Designing a minibinder for a GreA/GreB C-terminal domain-containing protein

This site poses a problem of mixed chemistry: a helix displays leucine and valine beside positively charged arginines, while a nearby glycine-rich loop offers mainly polar groups. A binder has to cover the hydrophobic side chains without stranding the polar groups away from water. The target is a transcription elongation factor GreA/GreB C-terminal domain-containing protein from Actinomycetes.

Target sequence: MRAEGDQEDWTRHRREVFEAKEQALQAAREAEHEKATAMIREAVARYQAAGIAPVALRARPYRGNGTIRTSLTGWYLKQDRSLAVDDQGRYYVMRVDGSLVARLRGATPEPGMAPLIVGRGARDGDTFRLEELLEMRLQDPVTA

Starting binder, 63 residues: SEIEEIVEELFEKVKDEFPSPEEYEKYKDAFLEMMEDEAEERPMTRERIERIFRKEMEIVLAR

All structures and binding outcomes here come from prediction, and none has been measured.

At the start, the binder's second helix lays Tyr27, Ala30, Phe31 and Met34 over the patch around target Leu100 and Leu104, and its acidic end meets the target's Arg63–Gly64–Asn65 loop. From the third helix, Glu56 hydrogen-bonds to the backbone of target Leu100. Each candidate is made from, and compared with, the best design so far, called the parent sequence.

1. The Met34Thr/Asp37Glu/Arg42Gly variant is predicted to bind far less tightly than the parent sequence. In the parent, Met34 rests against target Ser99, Leu100 and Arg103, Asp37 forms a salt bridge with that arginine, and Arg42 lies near the like charge of target Arg63. The variant cannot be placed reliably, and no single mutation can be blamed.

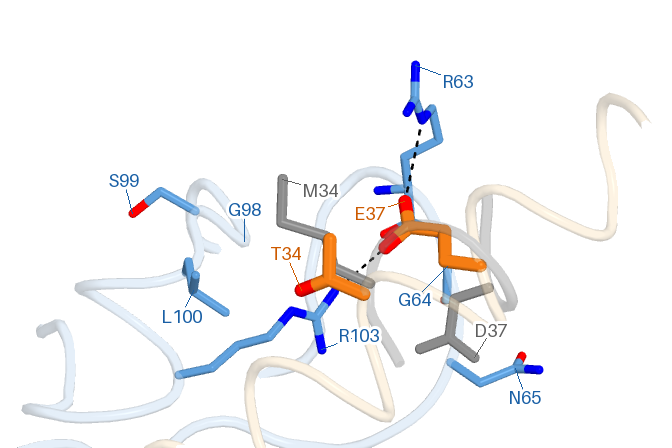
Asp37Glu and Met34Thr, with old side chains gray, new ones orange, and target residues including Asn65, Leu100 and Arg103 blue. Throughout, dashed lines are the polar contacts of just the one model drawn; a bond that most other predictions lack is treated as absent in the text.

2. With Met34Trp, the complex is expected to be more stable. Tryptophan gives up target Ser99 but keeps Leu100 and Arg103, and its broad ring plausibly covers them better. Elsewhere, binder Glu23 gains a salt bridge to target Arg105, Tyr27 reaches target Val101, and Asp37 gains a backbone hydrogen bond to target Asn65. Binder Arg42 also no longer sits near target Arg63. This candidate becomes the parent sequence.

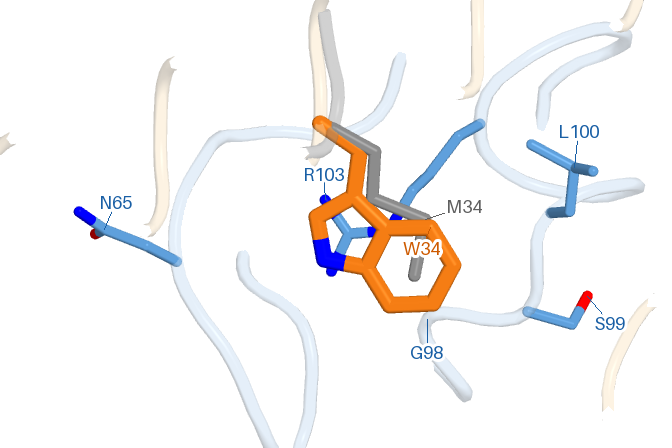
Met34Trp beside target Ser99, Leu100 and Arg103, with the old binder laid onto the new pose.

3. Asp37Ser/Glu41Tyr/Glu56Met renders the binder far weaker in the prediction. Three carboxylates go at once, two from residues contacting target Asn65 and one from the residue bonded to the target Leu100 backbone. No dependable pose emerges, so lost polar contacts are only a likely explanation.

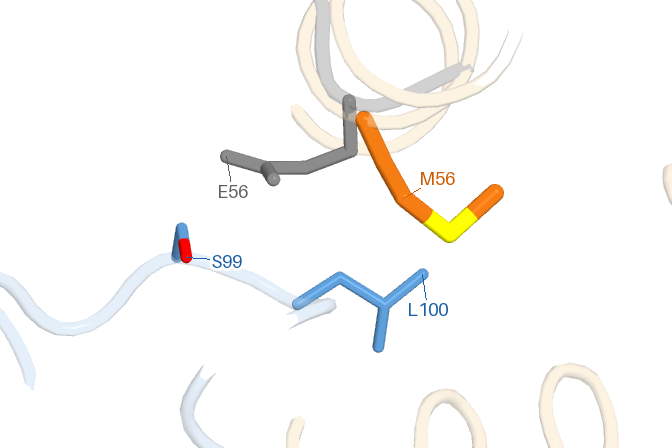
Glu56Met near target Ser99 and Leu100, overlaid on the parent's pose.

4. If Glu41Arg/Glu56Gln/Met57Glu is made, the binder is predicted to bind much worse. The mutations reverse a charge beside target Asn65, neutralize the partner of the target Leu100 backbone, and put an acid where methionine grazed that leucine. Any could contribute, and the model settles on no clear arrangement.

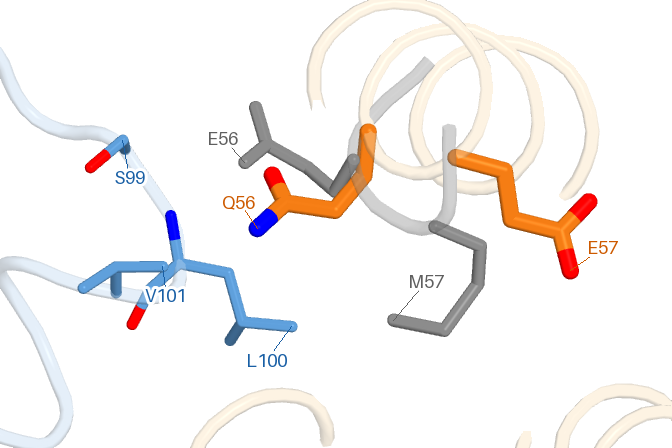
Glu56Gln and Met57Glu near target Ser99, Leu100 and Val101, overlaid on the parent's pose.

5. The Arg51Ala variant is computed to bind about as tightly as the parent sequence. Neither side chain at this third-helix position holds a lasting contact with the target. Binder Asp37 picks up packing against target Asn65 without evident benefit, and the parent stays.

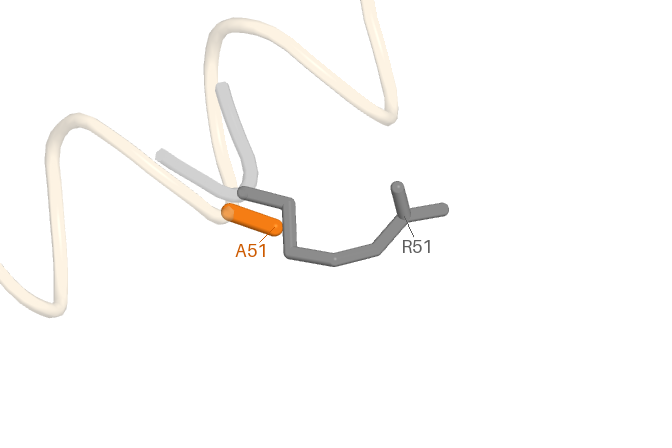
Arg51Ala, with no target residue close enough to draw.

6. Assuming the binder acquires Ile59Glu, the modelled complex is about as stable as before. Isoleucine makes no consistent contact from the third helix, whereas glutamate reaches target Val101. An added contact need not be a gain, and the mutation is not kept here.

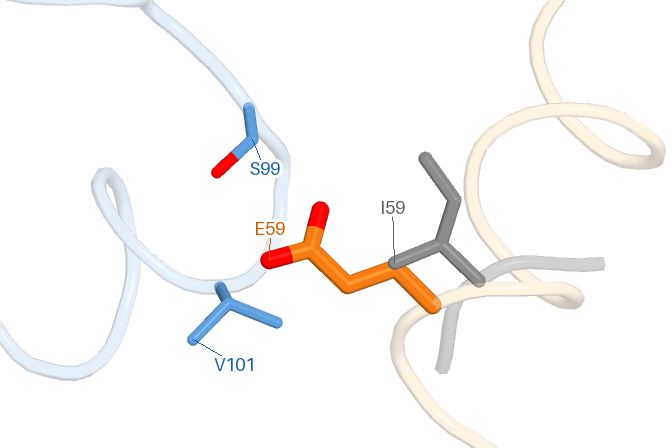
Ile59Glu with target Ser99 and Val101.

7. Glu23Asp/Trp34Tyr/Arg63Lys greatly weakens predicted binding. The shorter Asp23 loses the salt bridge to target Arg105, and Tyr34 lies against target Gly98, Ser99 and Leu100, leaving Arg103. Binder residue 63 has no steady contact before or after. Contacts with the target loop rearrange, and binder Tyr27 loses target Val101. A new salt bridge from Asp37 to target Arg103 apparently fails to compensate.

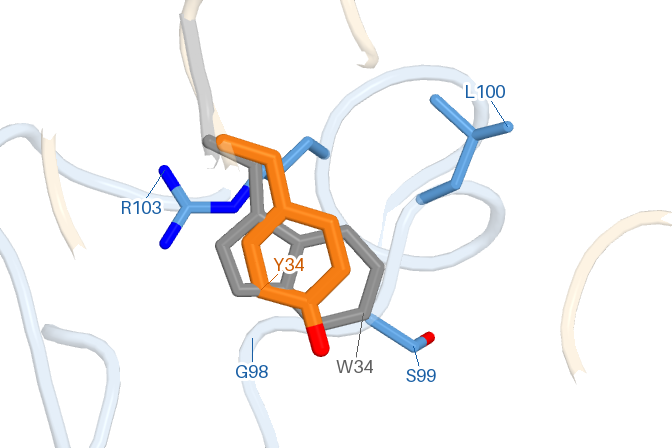
Trp34Tyr among target Gly98, Ser99, Leu100 and Arg103, with the old binder laid onto the new pose.

8. If Glu56Tyr is made, the binder is expected to bind far worse. Glu56 fits against target Ser99 and Leu100 and hydrogen-bonds to the latter's backbone, while the tyrosine variant has no trustworthy placement. Backbone NH groups at the start of a helix suit a carboxylate, and a bulky, neutral ring is probably a poor substitute.

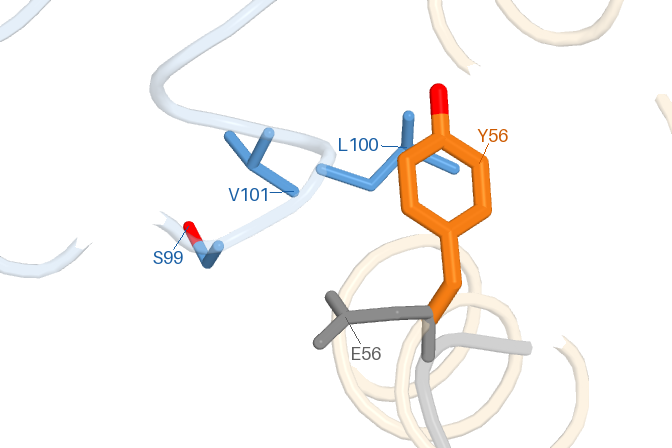
Glu56Tyr near target Ser99, Leu100 and Val101, overlaid on the parent's pose.

9. The Lys26Ala/Glu38Asp/Ile59Glu variant is predicted to bind more tightly than the parent sequence. Ala26 still touches target Leu104, and Asp38 preserves the contact with target Gly64 and the hydrogen bond to the Asn65 backbone. Glu59 adds target Val101, and Asp37 now packs against target Asn65. Since Ile59Glu alone changes little, the gain may come from shorter side chains making the same contacts, or from the combination. All three mutations are carried forward.

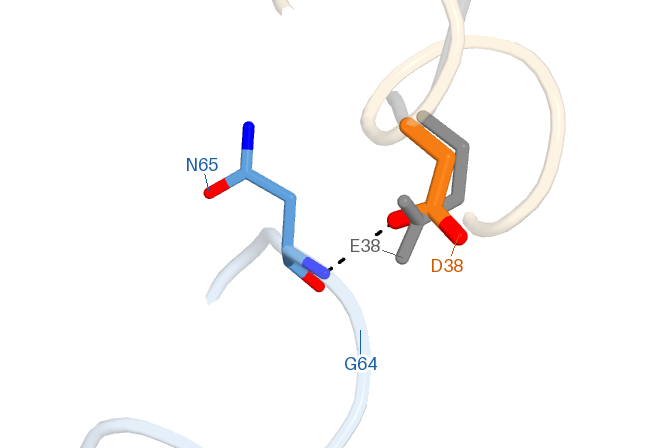
Glu38Asp beside target Gly64 and Asn65.

10. With Trp34Tyr alone, the complex is computed to be far less stable. Tryptophan covers target Leu100 and Arg103, but tyrosine yields no convincing pose. Aromatic character alone seems insufficient, and the larger indole surface probably matters.

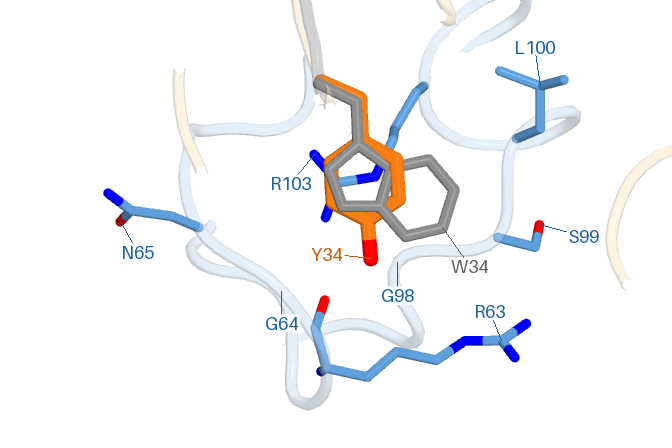
Trp34Tyr near target Leu100, Arg103 and the Arg63–Asn65 loop, overlaid on the parent's pose.

11. Asp38Asn makes the binder much less potent in the model. Asparagine only brushes target Gly64 and Asn65, losing the hydrogen bond to the backbone, and binder Val60 loses target Leu100. The two side chains are nearly the same size, which suggests that the charged carboxylate is the better partner for this loop.

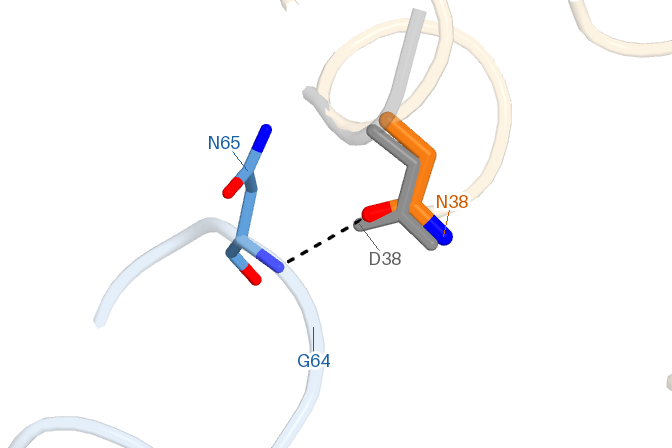
Asp38Asn beside target Gly64 and Asn65.

12. If Asp38Gln is made, predicted binding is worse. Glutamine scarcely reaches target Gly64, binder residues 37 and 38 both lose their hydrogen bonds to target Asn65, and Val60 again leaves target Leu100. Both acids tried at position 38 bond to the loop and neither amide does, pointing to charge more than length.

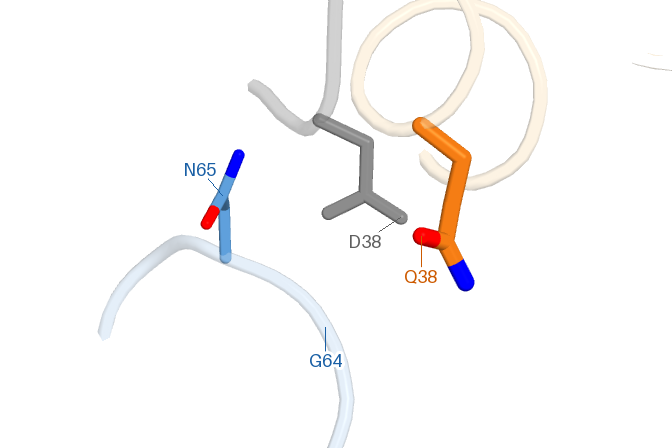
Asp38Gln beside target Gly64 and Asn65.

13. The Tyr27Phe/Phe31Leu/Glu56Lys variant is expected to bind far less tightly than the parent sequence. It removes the hydroxyl from a tyrosine that hydrogen-bonds to target Arg105, and takes an aromatic ring off target Leu100. It also reverses the charge of Glu56, which in this parent forms a salt bridge with target Arg63. The resulting pose is uncertain, and the effects cannot be separated.

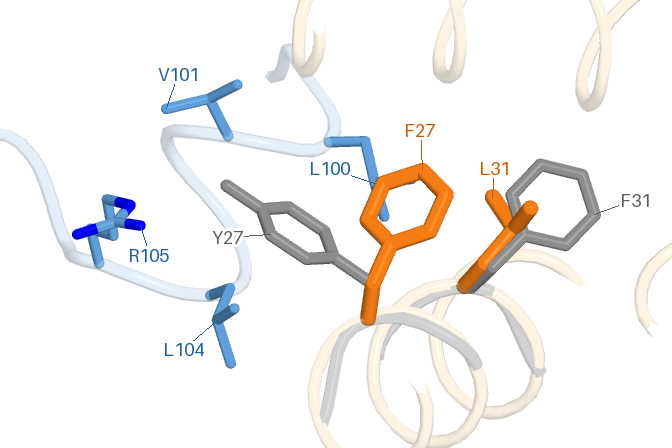
Tyr27Phe and Phe31Leu near target Leu100, Val101, Leu104 and Arg105, overlaid on the parent's pose.

14. Assuming the binder acquires Glu41Asp, the modelled complex is more stable. At the end of the second helix, aspartate retains the hydrogen bond to target Asn65, although binder residues 37 and 41 stop packing against it. The contacts do not explain the gain, but a shorter side chain may lose less freedom on binding. This becomes the parent sequence.

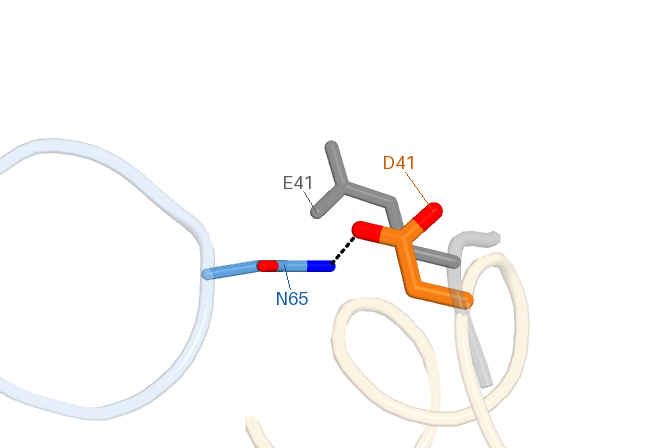
Glu41Asp beside target Asn65.

15. Asp29Ala leaves predicted potency about the same. Although it belongs to the second helix, this position engages the target with neither side chain, so its charge appears dispensable. The parent is retained.

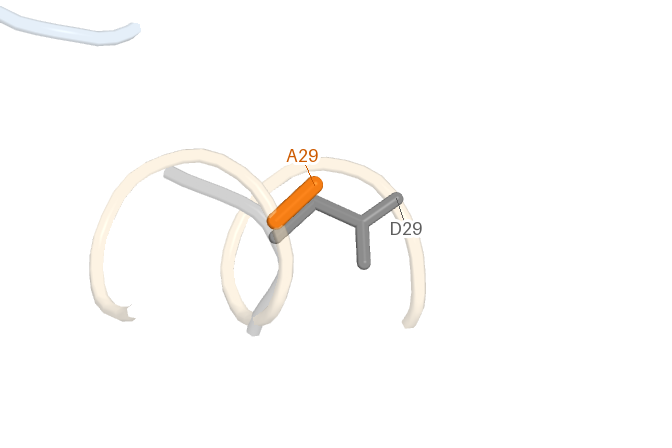
Asp29Ala, with no target residue near enough to show.

16. If Arg51Ala is made in the current parent, the binder is predicted to bind about equally well. Again, neither arginine nor alanine makes a persistent target contact, and the mutation is set aside.

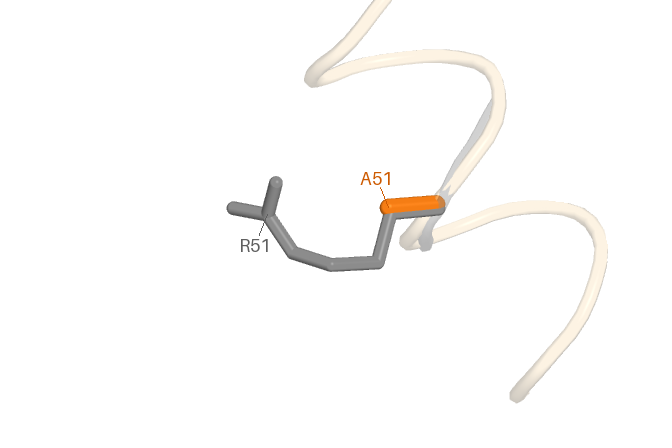
Arg51Ala, with no target residue within drawing range.

17. The Tyr24Phe variant is computed to bind about as tightly as the parent sequence. Neither ring contacts the target steadily from this second-helix position, so the hydroxyl probably has no interface role. The parent stands.

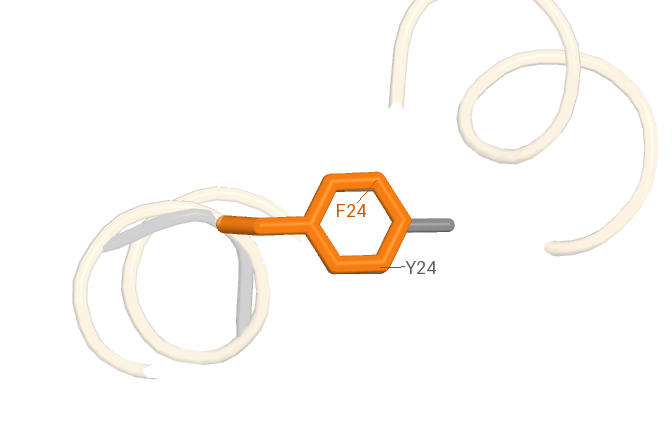
Tyr24Phe, with no target residue close enough to appear.

18. With Val60Phe, the complex is expected to be less stable. Valine on the third helix sits against target Leu100, whereas phenylalanine merely skims Val101, and binder Glu59 loses its own contact with that target valine. The ring seems too large for the space.

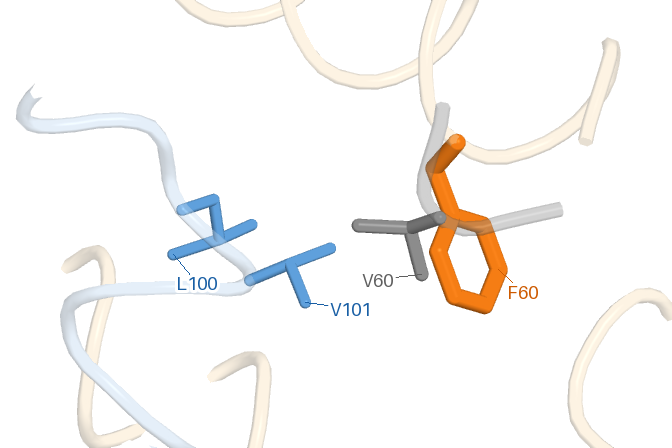
Val60Phe near target Leu100 and Val101.

The best design is candidate 14, which carries Lys26Ala/Met34Trp/Glu38Asp/Glu41Asp/Ile59Glu. It is predicted to bind far better than the starting binder, with a confidently modelled interface.

Final sequence: SEIEEIVEELFEKVKDEFPSPEEYEAYKDAFLEWMEDDAEDRPMTRERIERIFRKEMEEVLAR

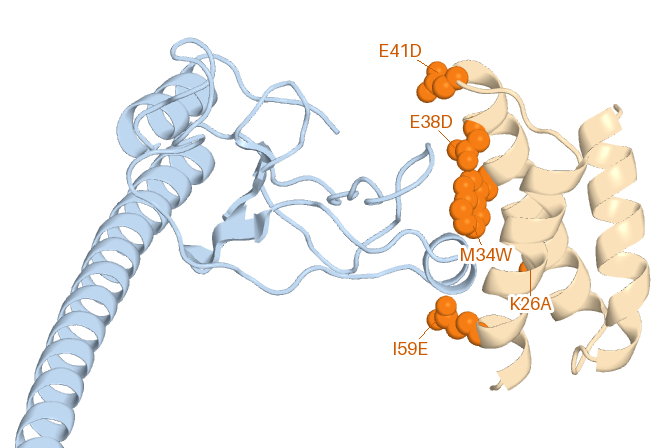
The final complex, with the target pale blue, the binder pale orange, and side chains that differ from the start as orange spheres.

The predictions favor a hydrophobic face bordered by well-placed acids. On that face, binder Trp34 covers target Leu100 and Arg103 and outperforms both methionine and tyrosine. Tyr27 spans target Leu100, Val101 and Leu104 and hydrogen-bonds to Arg105. Binder Phe31 and a compact Val60 also meet target Leu100, while the small Ala26 and Ala30 lie against target Leu104. Positions 26, 27, 30 and 31 are supported by their contacts rather than by single mutations.

At the border, the models prefer aspartates at binder positions 38 and 41, which join Asp37 in hydrogen-bonding to target Asn65. They also favor keeping Glu56 for the target's Leu100 backbone and Arg63, and possibly Glu23 for target Arg105. The changes to avoid are tyrosine at binder position 34 or 56, a neutral amide at 38, and a bulky ring at 60. The substitutions tried at 24, 29 and 51, outside the interface, make little predicted difference.